The site on this restriction endonuclease posed a mixed chemical problem: nonpolar helical side chains lay among histidines, charged loops and a strand with polar backbone groups. A binder had to cover the nonpolar surface while compensating any polar groups that it stripped of water.

The target sequence was: MDIEPSAFGPIRAVAAEHVVAHWLASQGDSPVLKGGRTRGHDIVNGDQLIDAKLLVAASNTDQKKYPGCTHKLRRDLWRAFDPARTTHLMFVEFPPDWIGMSSTSFTETVIRIRHEGIGLFLFSVAEFNKVLASGRAEAEEKRWAYIILDREWLEEHRVY

The starting design was an 83-residue minibinder: MSEPRRRASRRVIAALRATSEGRPPVEHWQLRPRRDGDRTTYTLIARRPLPGGRYQEQPVAVGDGSDEVVIREREIPAEDLDR

Structure prediction before any mutation:
């Protein structure tokens, strides 16, 4: 089987959960990975129910509409984060060549915790819910919404 | 990507997530390519820290559309992380 670019996203998404857990542990916390079996969060860290989200640069087309970074959510997930299931979102930004992002090639990639260029940005769902607007897709009947995470806003929430 | 290969990739990812529950986070990820004729398959390798500066290595095979997920665990020293 060829691990195509379509599989790199899911691999990065799993790695993102582990990066967050590793960083939390390095801060003296005791995070617990939930193994994908718990709705609403990937990590339990004391009172924090953390959903780890992969942050990717918007495409050139999306950047014209939504300057900066974006996170696309399904509209049926926007109703409101249930605080019993999710208290925080952690966005994870990997450097460009972290897992061999080429669509036509793959290189052996090593993920090392505490590597330069990895960014972590922590948002409470309460704050996030306040600034959520229906993302603008071109068709209002799409299932997706876009959240604009411009660089300034991300940097205000950087924890690593 | 064909539907069977997408399902196999999802199963590998789900298995890795499930086997990670309650364990120390993976510190080192590697995709090791393997040629199969004009196709390339990959083994995903996850490595978790152990006491004493060693690592538990968990190779997860990603077959060519197979439903099979192969997970093996062994200990390696830190100097072998790039192998």
């Amino acid at each position: 089987m060829d691990i195509e670019p379509s599989a790199f996203g899911p691999i990065r998404a799993v790695a993102a959960e582990h990066v967050v857990a590793h960083w939390l542990a390095s801060q003296g916390d005791s995070p617990v990975l939930k193994g994908g079996r718990t709705r609403g969060h990937d990590i339990v860290n004391g009172d924090q129910l953390i959903d780890a989200k992969l942050l990717v640069a918007a495409s050139n087309t999306d950047q014209k509409k939504y300057p900066g970074c974006t996170h696309k959510l399904r509209r049926d997930l926007w109703r409101a984060f249930d605080p019993a299931r999710t208290t925080h979102l952690m966005f994870v930004e990997f450097p460009p060549d972290w897992i061999g992002m080429s669509s036509t090639s793959f290189t052996e990639t090593v993920i090392r915790i505490r590597h330069e260029g990895i960014g972590l940005f922590l948002f409470s769902v309460a704050e996030f819910n306040k600034v959520l607007a229906s993302g603008r897709a071109e068709a209002e009947e799409k299932r997706w919404a876009y959240i604009i995470l411009d660089r300034e806003w991300l940097e205000e929430h950087r924890v690593y | 990507m064909s539907e069977p290969r997408r399902r196999a990739s999802r199963r590998v990812i789900a298995a890795l997530r499930a086997t990670s529950e309650g364990r120390p986070p993976v510190e080192h990820w590697q995709l090791r390519p393997r040629r199969d004729g004009d196709r390339t398959t990959y083994t995903l390798i996850a490595r978790r820290p152990l006491p004493g500066g060693r690592y538990q290595e968990q190779p997860v095979a990603v077959g060519d559309g197979s439903d099979e997920v192969v997970i093996r665990e062994r200990e390696i020293p830190a100097e072998d992380l790039d192998r």

All structures and binding effects described here were calculated, and experiments would be needed to confirm them. Each trial altered the best binder so far, called the parent. Residues belong to the binder unless assigned to the target.

Trial 1 changed W to H at position 29 and Q to M at position 30, in the first strand. W29 had rested against target A15 and H18, while Q30 grazed target V110. Predicted binding placed the pair far below the parent. No reliable binding arrangement emerged. Histidine probably covered the target helix less well than tryptophan, although neither substitution was isolated.

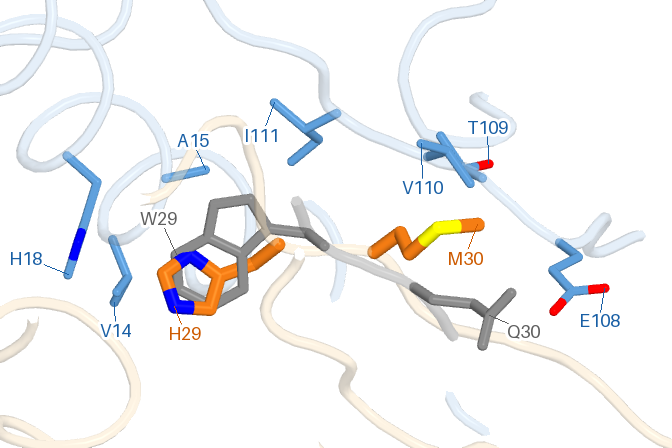
W29 to H and Q30 to M on the parent's pose near target A15, H18 and V110, with old side chains gray, new ones orange and target residues blue. These views use one predicted model apiece and draw its polar contacts as dashes; the text goes by what most predictions agree on, which may be fewer bonds.

Trial 2 changed R to Y at position 17, in the first helix, and T to Y at position 41, in the second strand. R17 had touched target V14 and G35 and formed a salt bridge with target E17; T41 had brushed target M1. The pair was expected to weaken the complex greatly. The binder could not be placed with confidence, perhaps because tyrosine could not replace the ion pair.

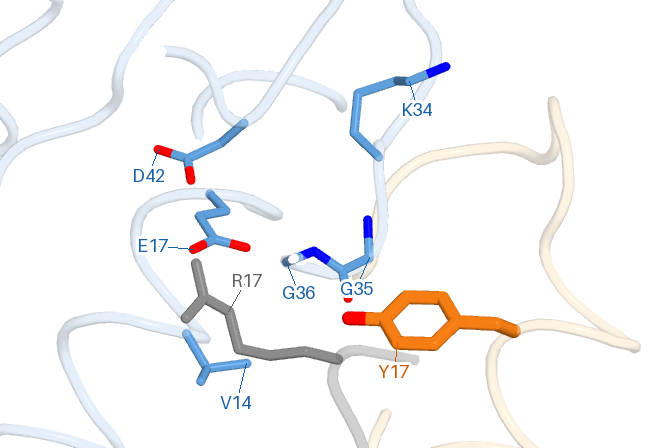
R17 to Y on the parent's pose, near target V14, E17 and G35.

Trial 3 changed E to T at position 27, where the first strand had touched and hydrogen-bonded to target H22. The substitution was expected to improve binding and was carried forward. T27 still touched target H22, its backbone hydrogen-bonded to target H115, and L44 now met target I11. Threonine's preference for extended backbones may have helped seat the strand.

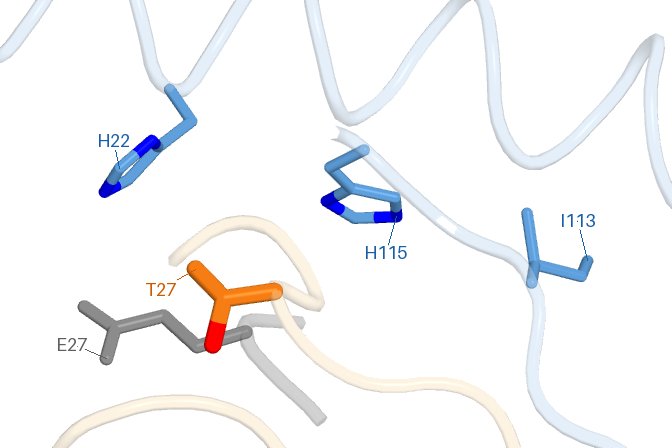
E27 to T, near target H22, I113 and H115.

Trial 4 changed R to Q at position 83, the final residue, which had only skimmed target T104 and S105. The predicted outcome was a large loss of binding. Q83 grazed target V110, while R34 and T41 lost polar contacts with target D2, and R39 its salt bridge with target E4. Reduced positive charge may have mattered, but the local contacts did not explain so large an effect.

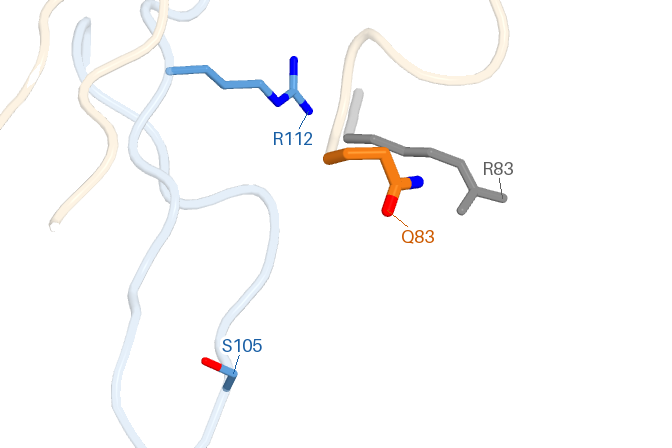
R83 to Q, near target S105 and R112.

Trial 5 changed V to R at position 12 and R to H at position 32. Helical V12 had lain against target I3, and R32, in the first strand, against target V110. The calculations put this variant far below the parent. Its placement was uncertain. A charge beside isoleucine or a shorter reach at position 32 could have been responsible.

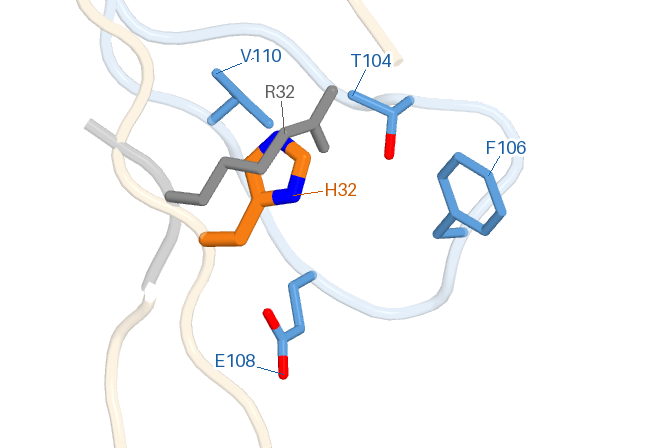
R32 to H on the parent's pose, near target E108 and V110.

Trial 6 changed P to Y at position 33 and D to K at position 36, both in the first strand. P33 had touched target T109; D36 had no lasting partner. The pair was expected to leave the complex about as stable and was not retained. The binder shifted, and Y33 met target M1, I3 and I111 and paired backbones with target T109. R35 paired likewise with target T107, and R34 formed a salt bridge with target E108. Lost polar contacts with target D2 and E4 may have offset these gains.

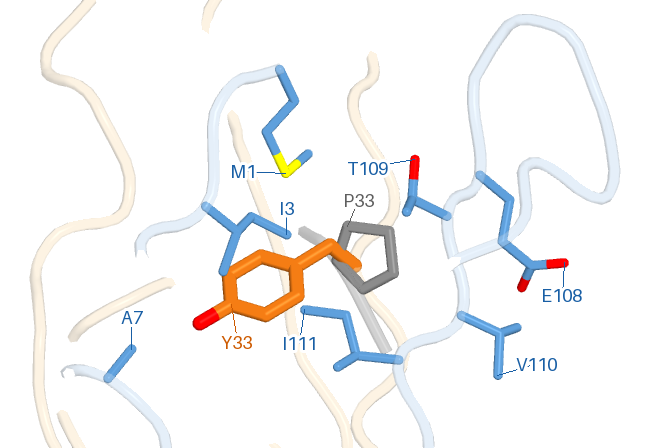
P33 to Y, near target M1, I3, T109 and I111.

Trial 7 changed V to P at position 26 and V to I at position 62. Loop residue V26 had contacted target H18, including through a backbone hydrogen bond, and V62, in the third strand, had touched target M1. The pair was expected to weaken binding sharply. No dependable pose was found. Proline, being rigid and lacking an amide hydrogen, was the likelier cause.

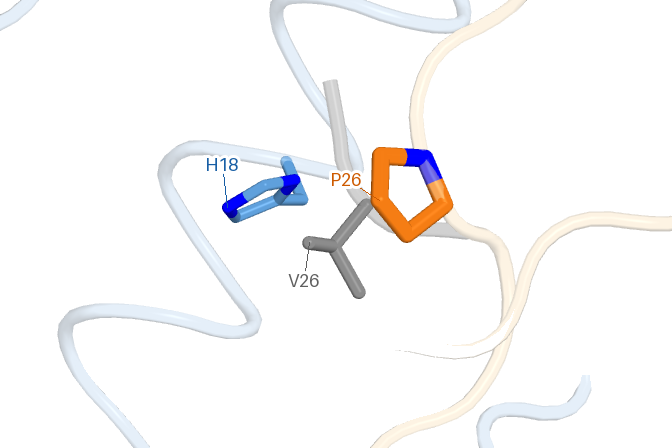
V26 to P, near target H18.

Trial 8 changed P to S at position 25, a loop residue nestled against target H18, A21 and H22. The computed outcome was a large loss of binding. S25 scarcely reached target H22, and the binder shifted: E21 and G22 lost contacts with target L33 to G35, while R6 and S9 engaged target E4. The proline ring had probably supplied both nonpolar contact and loop rigidity.

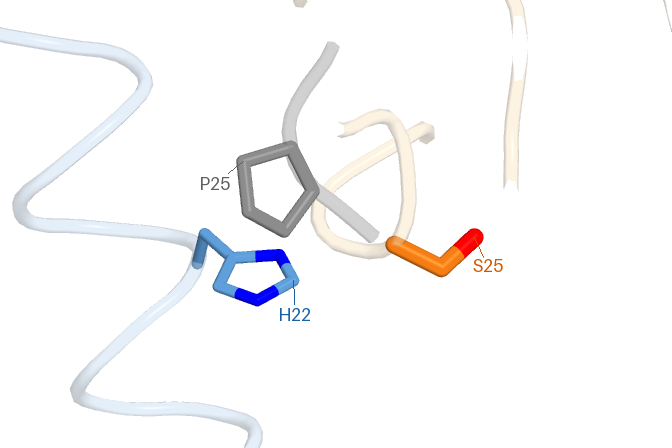
P25 to S near target H22, with the parent overlaid on the variant's pose.

Trial 9 changed M to R at position 1 and R to A at position 17. The binder's terminal M1 had grazed target S6, whereas R17 had touched target V14, G35 and G36 and paired with target E17. Modelled binding fell far below the parent's. The pose was unresolved. As in trial 2, loss of the arginine was a plausible but unisolated cause.

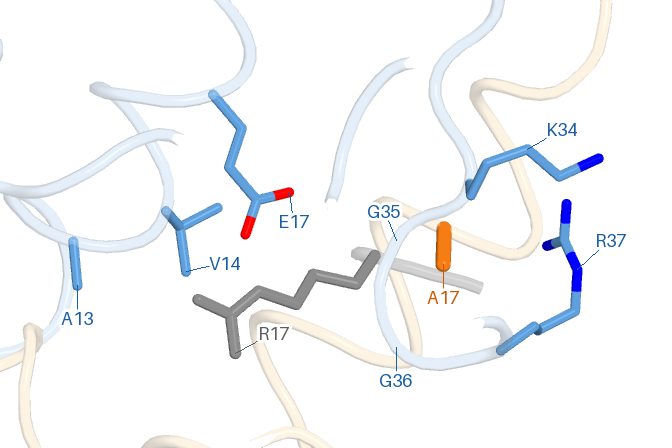
R17 to A, near target V14, E17, G35 and G36.

Trial 10 changed V to N at position 26 and D to E at position 82. V26 had leaned on target H18, and D82, in the tail, had formed a salt bridge with target R112. The complex was expected to be much weaker. No trustworthy arrangement was obtained. Polar asparagine may have covered the histidine poorly, or the longer acid may have fitted badly.

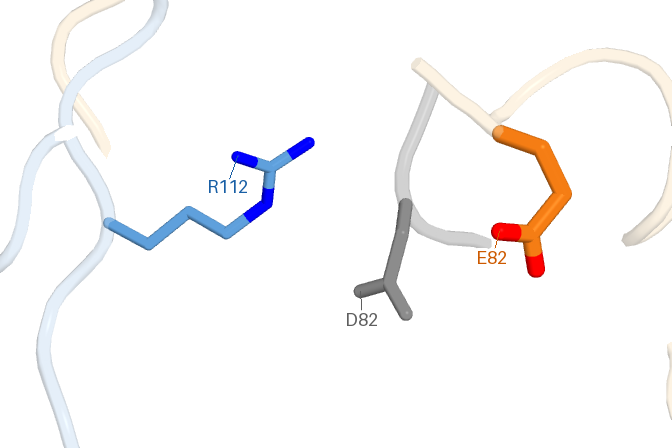
D82 to E on the parent's pose, near target R112.

Trial 11 changed R to Q at position 5 and P to I at position 33. Helical R5 had formed a salt bridge with target E4, and P33 had touched target T109. The pair was expected to improve binding, and both were kept. In a shifted pose, Q5 hydrogen-bonded to the backbone of target D2 and E4 and touched target F8. I33 met target M1, I3 and F8 and paired backbones with target T109, although G22 lost its bond to target L33. Replacing proline freed an amide for strand pairing, but trial 6 suggested that this alone did not ensure a gain.

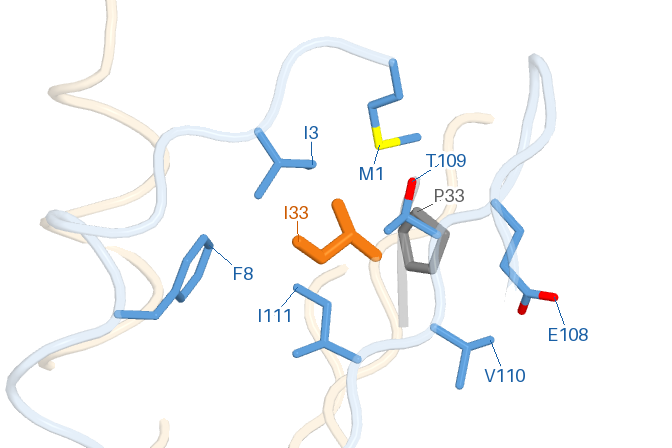
P33 to I, near target M1, I3, F8 and T109.

Trial 12 changed R to E at position 17 and D to T at position 82. R17 had bridged target E17 and D42, and the D82 backbone had hydrogen-bonded to target R112. The predicted result was a severe loss of binding. In a different pose, binder E17 lay against target S30, P31 and V32, and T82 had no stable partner. Repulsion from the two target carboxylates probably contributed.

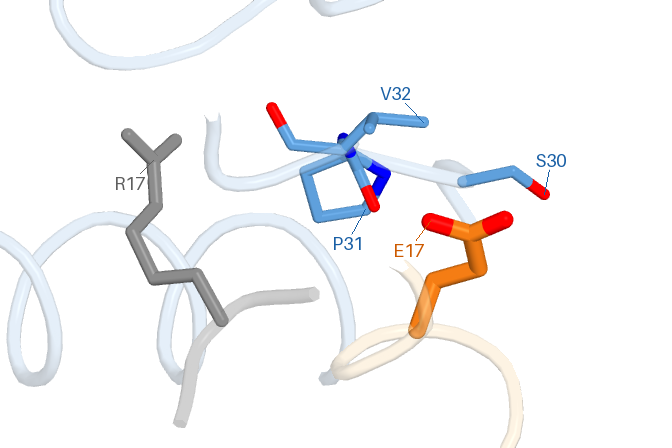
R17 to E near target S30, P31 and V32, with the parent overlaid on the variant's pose.

Trial 13 changed E to L at position 21, a loop residue that had touched target L33 and formed a salt bridge with target K34. The prediction ranked this substitution far below the parent. The binder found no well-defined position. This basic target loop apparently favored a carboxylate over a nonpolar group of similar size.

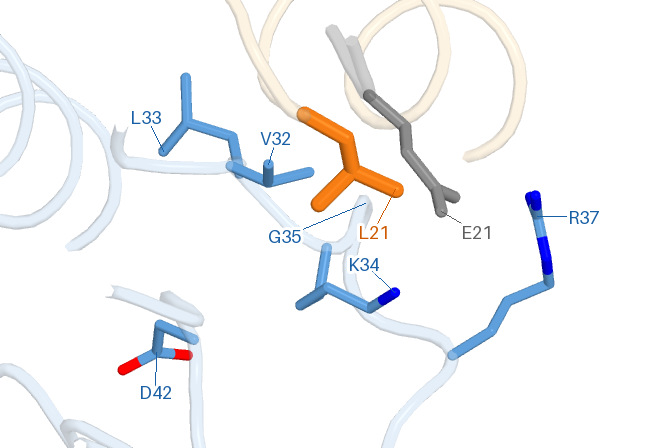
E21 to L on the parent's pose, near target L33, K34 and R37.

Trial 14 changed R to Y at position 17 and R to K at position 83. R17 had touched target V14 and G36 while bridging target E17 and D42; R83 had brushed target R112. The pair was expected to weaken the complex. The binder docked differently, with Y17 hydrogen-bonded to target H18 and touching target A21 and H22, while K83 still brushed target R112. The lost salt bridges were the more probable explanation.

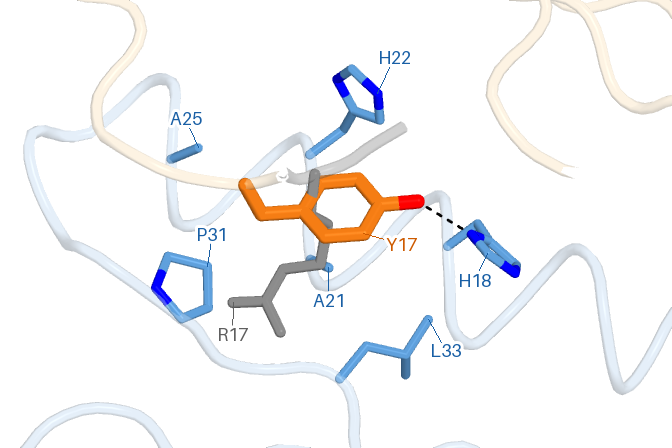
R17 to Y near target H18, A21 and H22, with the parent overlaid on the variant's pose.

Trial 15 changed V to L at position 26 and W to Q at position 29. V26 had contacted target H18, and W29 had covered target V14, A15, H18 and I113. Binding was expected to weaken greatly. L26 preserved the valine's contacts. Q29 kept the backbone pairing with target I113 but otherwise touched only target A15, and E21 lost its salt bridge with target K34. This again suggested a need for the broad indole ring.

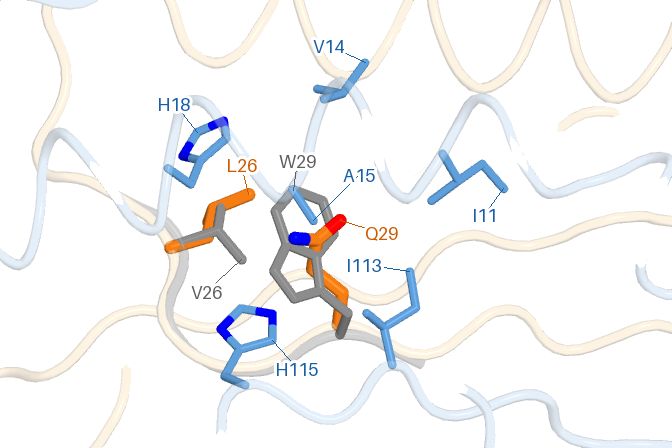
W29 to Q and V26 to L, near target V14, A15, H18 and I113.

Trial 16 changed I to A at position 13 and L to F at position 31. Helical I13 had touched target P10, I11 and V14; L31, in the first strand, had touched target F8, I11 and I111. The computed outcome was a gain in binding, and both were kept. A13 still met target P10 and I11, and F31 retained the leucine's partners and backbone pairing with target I111. S9 gained contact with target P10 and I11, and G22 regained its bond to target L33, while Q5 lost its bond to target E4. A smaller helix residue and a larger strand residue may together have fitted more closely around target I11.

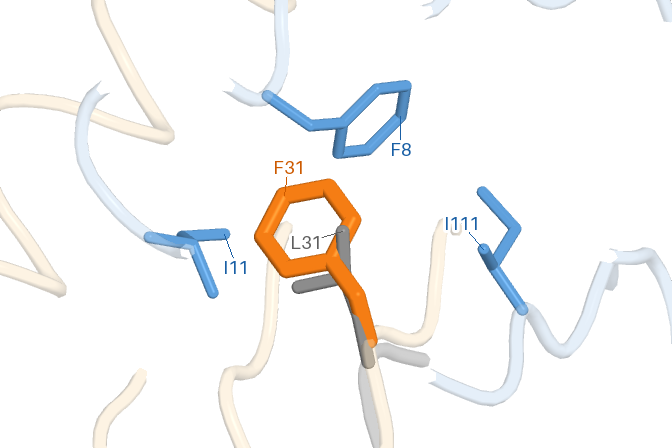
L31 to F, near target F8, I11 and I111.

The best design came from trial 16, carried Q5, A13, T27, F31 and I33, and was predicted to bind far better than the start, with a confidently modelled interface.

Its sequence was: MSEPQRRASRRVAAALRATSEGRPPVTHWQFRIRRDGDRTTYTLIARRPLPGGRYQEQPVAVGDGSDEVVIREREIPAEDLDR

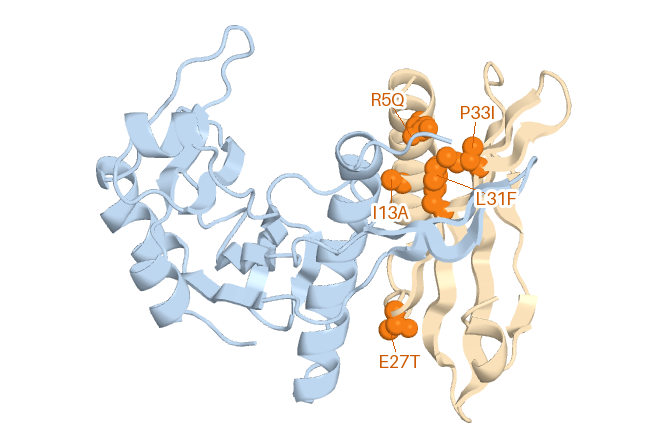
The final complex, with the target pale blue, the binder pale orange and side chains differing from the start as orange spheres.

Overall, the predictions favored a strand whose backbone at positions 29, 31, 33 and 35 paired with target I113, I111, T109 and T107, respectively. That strand did best with threonine at 27, large aromatic groups at 29 and 31 and isoleucine at 33, alongside helical glutamine at 5 and alanine at 13, although the gains involving positions 5, 13, 31 and 33 came only in pairs. Proline at 25 and a nonpolar residue at 26 covered target H18. Charge complementarity called for arginine at 17, facing target E17 and D42, and glutamate at 21, facing target K34 and R37. The predictions disfavored serine at 25, leucine at 21 and glutamine at 83 individually and, within paired substitutions, any tested replacement of R17, smaller polar residues at 29, and proline or asparagine at 26.